Client: The target is a peptidylprolyl isomerase: MTVTVETLQAGDGQNFPKKGDTVSMHYVGTLLNGNKFDSSRDRGQPFQTKIGVGQVIKGWDEGVPQLSLGQKAKLTCTPDYAYGSRAMGNIIPANSTLIFEVELLKIN

The starting nanobody is: EVQLVESGGGLVQPGGSLRLSCAASGFTSDDYPMSWVRQAPGKGLEWVATITIYNGKIDYVDSVKGRFTISRDNAKKSLYLQMNSLRAEDTAVYYCAKIEILYSEGFSRGQGTLVTVSS

Predicted complex (target, then binder):
Amino acid sequence: MTVTVETLQAGDGQNFPKKGDTVSMHYVGTLLNGNKFDSSRDRGQPFQTKIGVGQVIKGWDEGVPQLSLGQKAKLTCTPDYAYGSRAMGNIIPANSTLIFEVELLKIN
Amino acid sequence: EVQLVESGGGLVQPGGSLRLSCAASGFTSDDYPMSWVRQAPGKGLEWVATITIYNGKIDYVDSVKGRFTISRDNAKKSLYLQMNSLRAEDTAVYYCAKIEILYSEGFSRGQGTLVTVSS
């Protein structure tokens, strides 16, 4: 109940990331007020990370394994699944809910 | 690999000025928000100034507004902090930070450069 996954475009329904897999993702991150704080699409490079191992915020570790290859989705991460009471620079206030429009491009 | 190397710290009298520099390597610095964060003796981290990637928006902690200016030179992969009208309370180790949204830590930083403001 602390990360919500809403499908925007279906994936293959077959290939889901498992704990320890490396995923390649595009994402656009916004605050609840709609302000964009980050985007891999603006950088022109996918974001790569191991999933399910605490390398990324909990909302991704729990939300991304629910995506199949090629899926586009909206992840809504409550503060306890994001940065909690920690502000990140002057960009993400303390206790922020973070919204990510993501696309699962590649598993391993 | 990401490397951030701060320089320009030193001892300065109240009212004085210093310019801190940060050499960034191992990433494209204009693709990430960059920040100066400081740690005063015995205290936690305080975000001093941040420059974003989308509109170049700059924000400062209230205590330094009008006195500190963050800037970056993307061609030189460098981040700067011009500190004017320094006060004793500005004494801290200053770190250059790459804001890494999504990573659990949230940012990467270098080893820091010490600024001491003392009579």

Consultant: All structures and outcomes here are computed predictions, not measurements.

Client: Numbering each chain sequentially, the first variant swaps T to N at position 52 and S to P at 104. T52 touches target I91, while S104 hydrogen-bonds to target G54, Q55, V56 and R86. Where does it land relative to the start?

Consultant: Above it in the predictions, so it becomes the parent for further swaps. N52 still touches I91. P104 keeps the backbone bond to R86 and rests against Q55 and V56. Proline may stiffen CDR3, but either swap could be responsible.

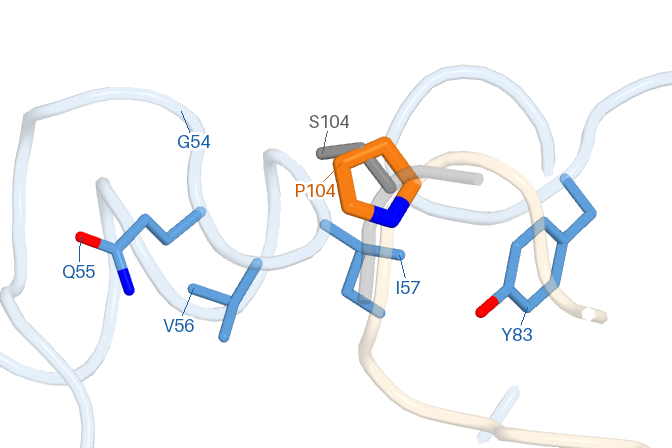
S to P at 104 beside target Q55 and V56, with the old side chain gray, the new orange and target residues blue. In every panel, a dashed line is a polar contact in that particular model; the text counts only contacts that most of the models share.

Client: Which direction does binding move with T to P at 50 and E to A at 100? T50 lies against target N90 and I91, and E100 grazes target Y83.

Consultant: Downward, as modelled. P50 meets target G89 and N90, but both it and binder I99 lose I91. A100 remains peripheral. Proline may distort the strand leading into CDR2.

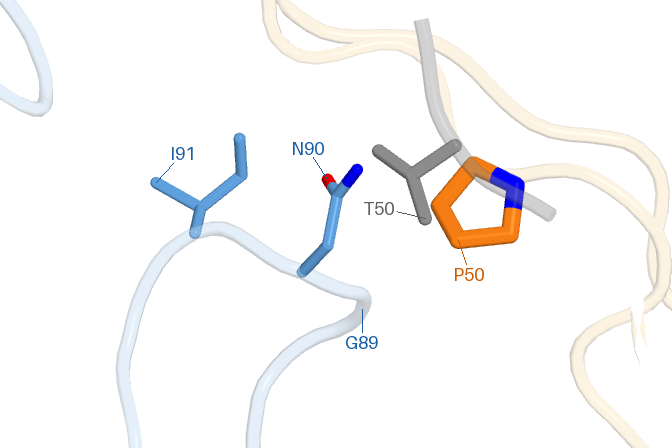
T to P at 50, near target G89, N90 and I91.

Client: Take N to V at 52 and E to I at 105. N52 touches target I91, and E105's backbone bonds to target R86. Is this variant tighter or looser?

Consultant: Far looser, by prediction. I105 keeps the backbone bond, but V52 hardly reaches I91, and binder Y54 loses its contact with target F37 and its bond to D38. Position 52 may need a polar group, though the swaps are not separated.

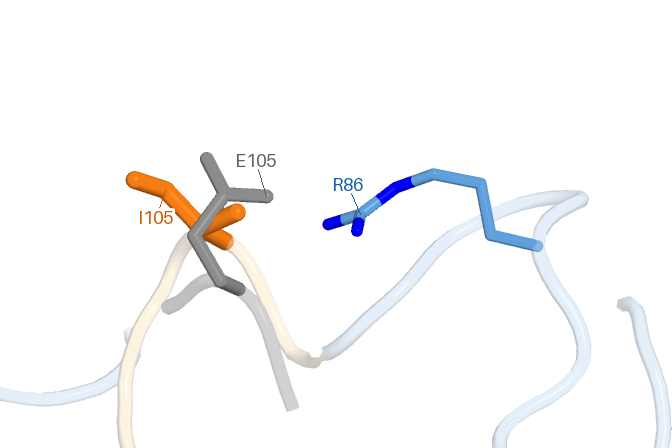
E to I at 105, beside target R86.

Client: Would I to K at 101 with G to M at 106 disrupt binding? I101 sits among target F37, D38, Y83, M88 and I92, while G106 skims Y83 and M88.

Consultant: Yes, predicted binding is severely disrupted, and no reliable bound arrangement emerges. Burying lysine's charge in that largely hydrophobic patch is a plausible cause.

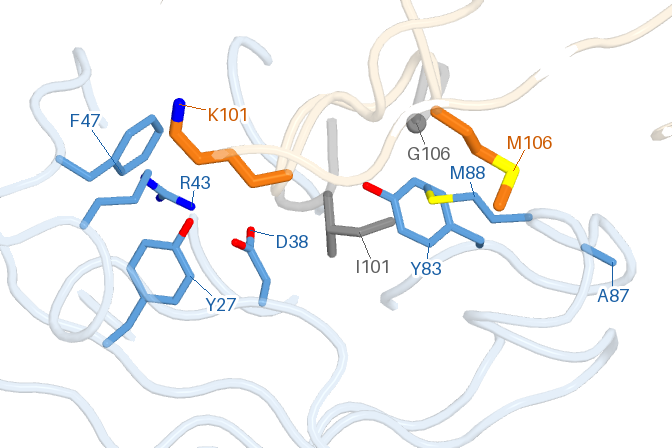
I to K at 101 and G to M at 106, with target D38, Y83 and M88.

Client: Before I order Y to K at 54 with I to K at 101, does the pair hurt binding? Y54 touches target F37 and hydrogen-bonds to D38, and I101 fills that same patch.

Consultant: Yes, binding is expected to suffer badly, again without a dependable placement. The shared K101 is the natural suspect, although losing the tyrosine ring may add to the damage.

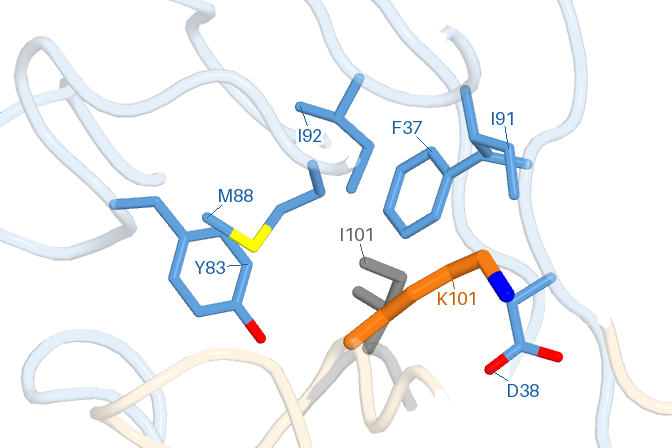
I to K at 101, among target F37, Y83, M88 and I92.

Client: Explain what these do together: N to D at 55, I to P at 101, L to P at 102 and P to T at 104. N55 has no lasting contact, and I101 occupies its patch. L102 nestles among target Y27, F47, W60 and F100, and P104 lies against target Q55 and V56.

Consultant: They enhance predicted binding, giving a new parent. D55 stays uninvolved. P101 keeps most of the patch and adds a backbone bond to target Y27, while P102 retains the aromatic pocket and a backbone bond to target I57. T104 hydrogen-bonds to the target backbone at G54, Q55 and V56, and binder Y32 gains a bond to target R43. A stiffer loop with better polar pairing may explain the gain, but no single swap can be credited.

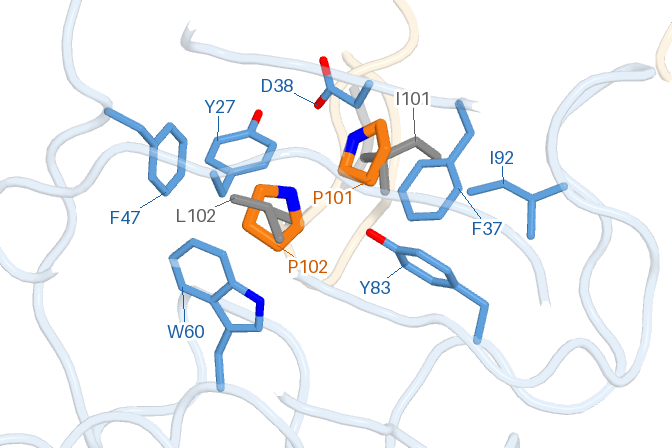
L to P at 102 and I to P at 101, with target Y27, F37, F47 and W60.

Client: T50 touches target N90 and I91, and Y103 touches target F47 and Q55. Where does T to V at 50 with Y to T at 103 land relative to the parent?

Consultant: On par in the predictions, so the parent stays. V50 contacts target G89 and I91. T103 keeps F47 and a backbone bond to target Y83, suggesting that the ring is dispensable.

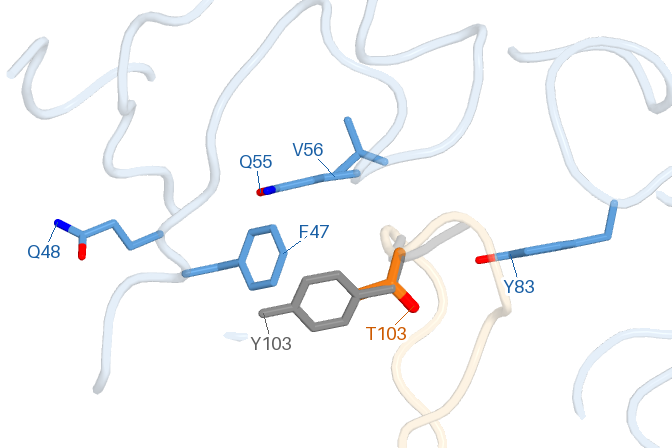
Y to T at 103, near target F47, Q55 and Y83.

Client: Which way does binding move with P to L at 101 and P to V at 102? P101 contacts target F37, D38, Y83 and I92, and P102 fills the aromatic pocket.

Consultant: Nowhere; computed binding stays about flat, and the prolines remain. L101 reaches target M88 and I91, while V102 keeps most of the pocket. Both sites seem to tolerate other nonpolar side chains, at least in this pairing.

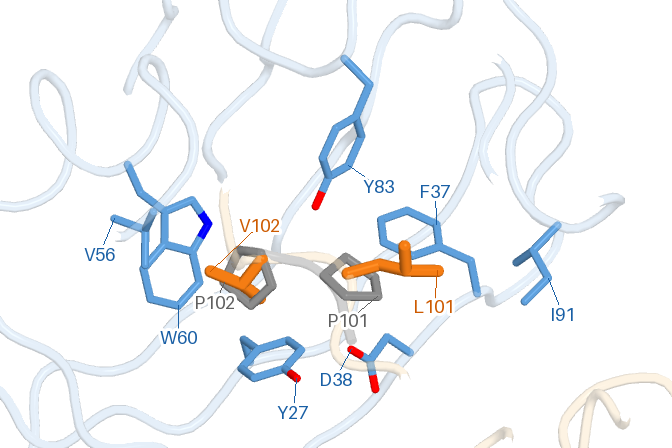
P to V at 102 and P to L at 101, with target Y27, F37, W60 and I91.

Client: Y54 hydrogen-bonds to target D38 and S39, and T104 to the target backbone from G54 to V56. Is a variant with Y to F at 54 and T to P at 104 tighter or looser?

Consultant: Neither; predicted affinity roughly matches the parent, which is kept. Those bonds disappear, but F54 still lies against target K36, F37 and D38, and P104 against Q55 and V56. Close fit may matter more here than those bonds.

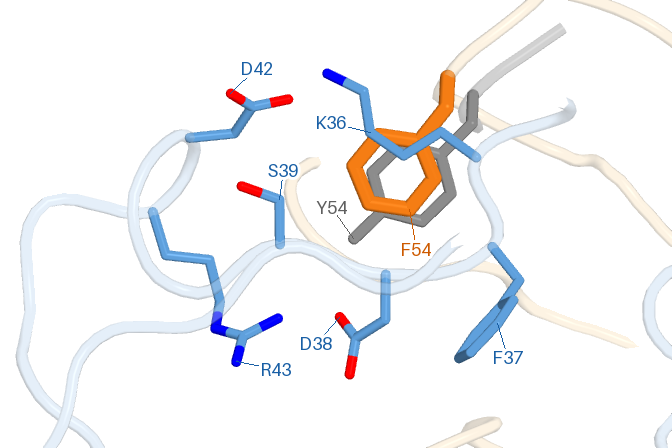
Y to F at 54, beside target K36, F37, D38 and S39.

Client: Would N to D at 52 with Y to E at 103 disrupt binding? N52 contacts target I91, and Y103 contacts target F47 and Q55.

Consultant: Yes, modelled binding falls sharply. D52 only brushes I91, while E103 keeps F47 but loses Q55. Both put negative charge beside hydrophobic residues, where shedding water is probably costly.

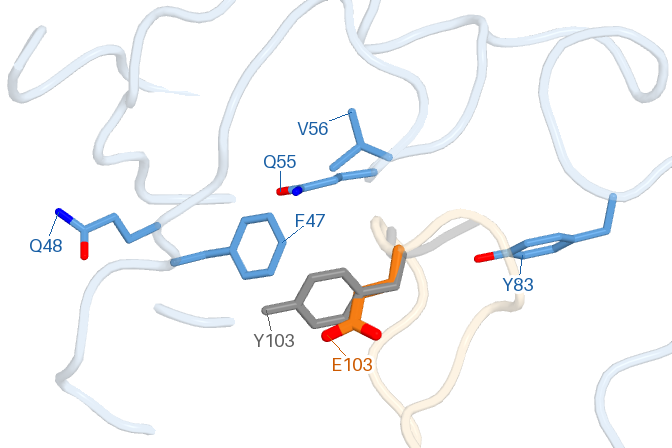
Y to E at 103, near target F47, Q55 and Y83.

Client: Before I order P to S at 33 with Y to L at 103, does it hurt binding? P33 rests on target I91, and Y103 on target F47 and Q55.

Consultant: No, it is predicted to help, and this becomes the parent. S33 largely lets go of I91, while binder N52 gains a bond to target N90's backbone. L103 keeps F47 and the backbone bond to target Y83, and binder E100 now reaches F47 too. Leucine may suit that nonpolar surface, or serine may let CDR2 settle.

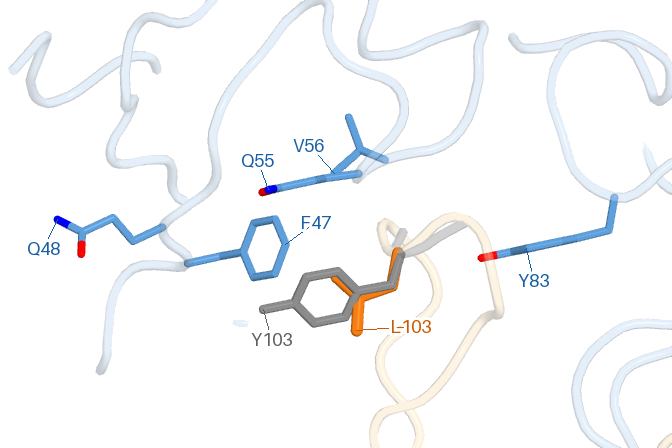
Y to L at 103, with target F47, Q55 and Y83.

Client: Explain the effect of I to Y at 58, D to Q at 59, E to P at 105 and G to L at 106. I58 grazes target N90, which D59 contacts. E105's backbone bonds to target R86, and G106 skims target Y83 and M88.

Consultant: They greatly impair predicted binding. Y58 makes no stable contact, Q59 bonds to N90, and L106 leans on Y83 and M88. P105 loses the R86 bond, and binder N52 trades N90's backbone for its side chain. Proline or the loss of flexible glycine might strain CDR3, but the contacts alone don't explain so large a drop.

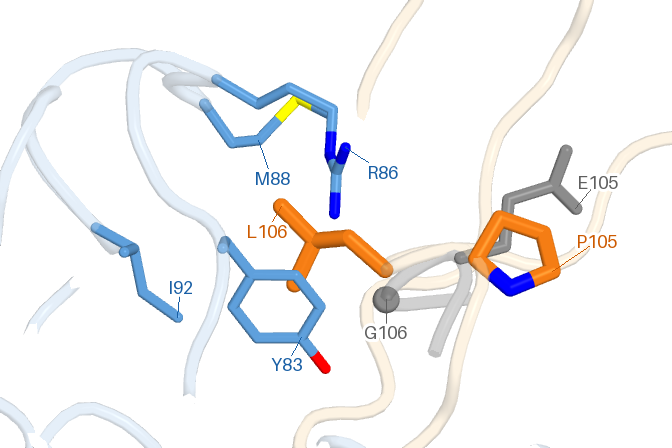
G to L at 106 and E to P at 105, near target Y83, R86 and M88.

Client: Where does N to T at 52 with P to L at 101 land? N52 bonds to target N90's backbone and touches I91, while P101 meets target F37, D38, Y83 and I92.

Consultant: Below the parent, as computed. L101 adds target M88 and I91, but T52 lacks the N90 bond, and binder E105 loses its bond to target R86. Since leucine is tolerated in the earlier pairing, suspicion leans toward position 52.

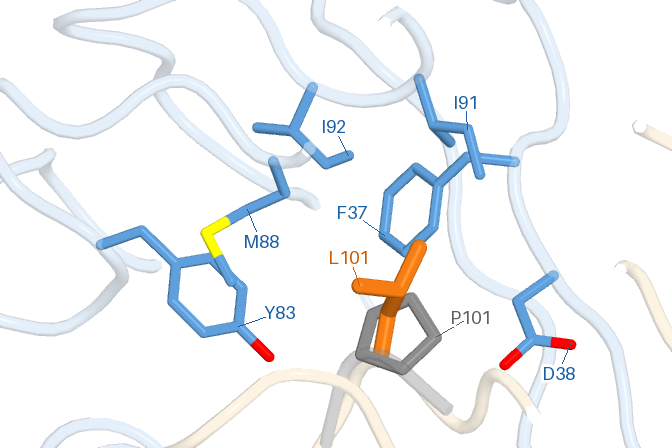
P to L at 101, among target F37, Y83, M88 and I91.

Client: Which direction does binding move with T to W at 104 and E to Y at 105? T104 bonds to target G54, Q55 and V56, and both residues' backbones bond to target R86.

Consultant: It stays essentially flat in the predictions, so the parent stands. W104 keeps its backbone bonds to Q55 and R86 and lies against target V56 and I57, while Y105 loses its R86 bond. Added nonpolar contact may offset the lost hydrogen bonds.

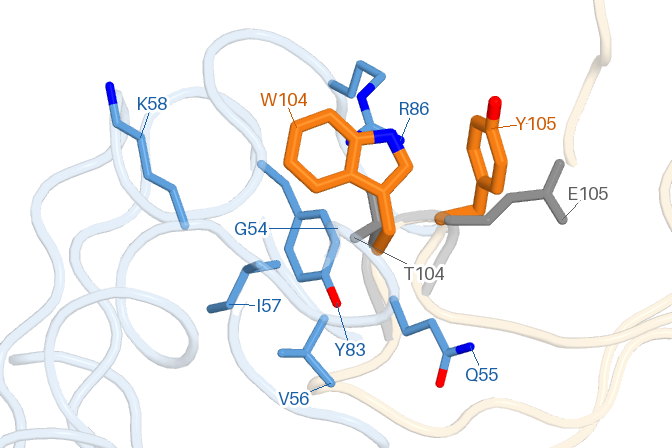
T to W at 104 and E to Y at 105, with target V56, I57 and R86.

Client: Consider D to E at 31, E to R at 100, P to F at 101 and L to W at 103. D31 touches target R43, E100 and L103 touch target F47, and P101 sits in the patch around target F37. Tighter or looser?

Consultant: Looser, by prediction. E31 and R100 keep those partners, F101 adds target M88 and I91, and W103 adds target T49 and Q55. However, binder N52 and E105 lose their bonds to target N90 and R86. The bulkier rings may nudge the binder out of place.

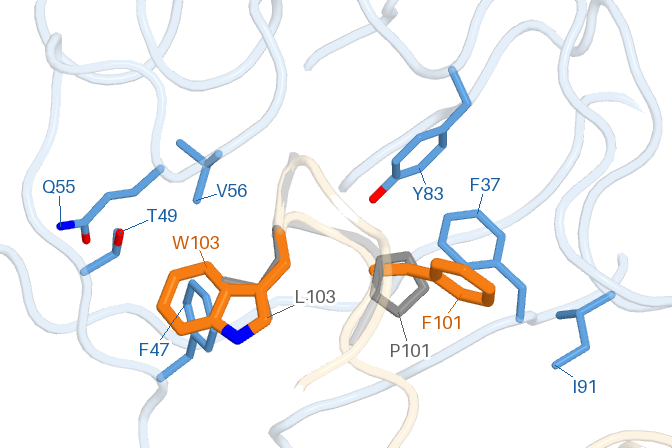
P to F at 101 and L to W at 103, with target F37, F47, T49 and I91.

Client: Would I to K at 53 with T to P at 104 disrupt binding? I53 has no consistent contact, and T104 bonds to the target backbone from G54 to V56.

Consultant: Yes, modelled binding weakens. K53 finds no partner, and P104 gives up those bonds while still touching Q55 and V56. Yet P104 also appears in an improved variant and a neutral one, so lysine or the changed surroundings may matter. The contacts don't settle it.

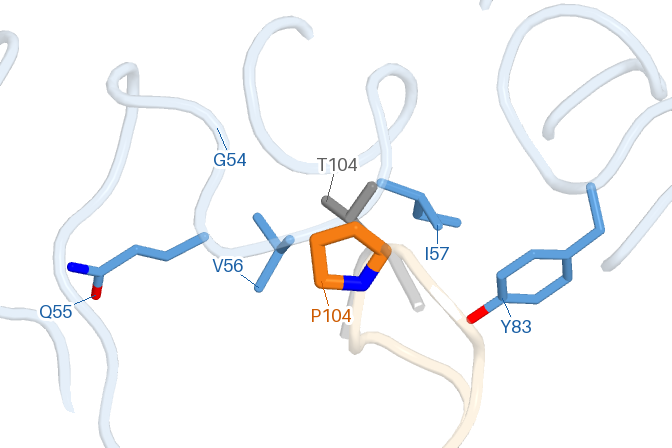
T to P at 104, beside target G54, Q55 and V56.

Client: Which design comes out best overall?

Consultant: The one carrying S33, N52, D55, P101, P102, L103 and T104. It is predicted to bind far better than the start, with a confidently modelled interface: EVQLVESGGGLVQPGGSLRLSCAASGFTSDDYSMSWVRQAPGKGLEWVATINIYDGKIDYVDSVKGRFTISRDNAKKSLYLQMNSLRAEDTAVYYCAKIEPPLTEGFSRGQGTLVTVSS

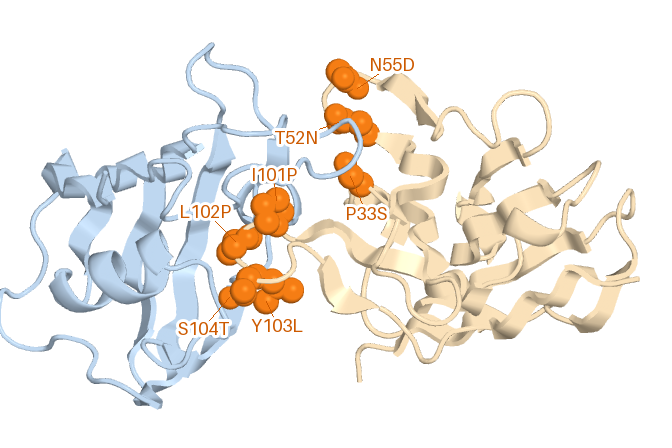
The whole final complex, with the target pale blue, the binder pale orange and side chains that differ from the start as orange spheres.

Client: What does this target want from a binder?

Consultant: The predictions favor a nonpolar CDR3 core of modest size: proline or an aliphatic residue at 101 against target F37, Y83 and I92, another at 102 in the aromatic pocket, and leucine at 103 against target F47. Backbone bonds to target Q55, I57, Y83 and R86 appear to anchor this loop. Threonine at 104 pairs well with the target backbone, though that position is more permissive.

Outside CDR3, they favor asparagine at 52 beside target N90 and I91, and an aromatic ring at 54 against target F37 and D38. Binder W47, T50 and D59 also line the target's M88 to I91 loop, while binder D31 and Y32 meet target R43.

Because the swaps come in groups, the cautions are inferences. The predictions disfavor lysine at 101, glutamate at 103, replacing N52, proline at 50 or 105, and bulky rings at 101 and 103 together. Extra contact alone does not reliably improve predicted binding.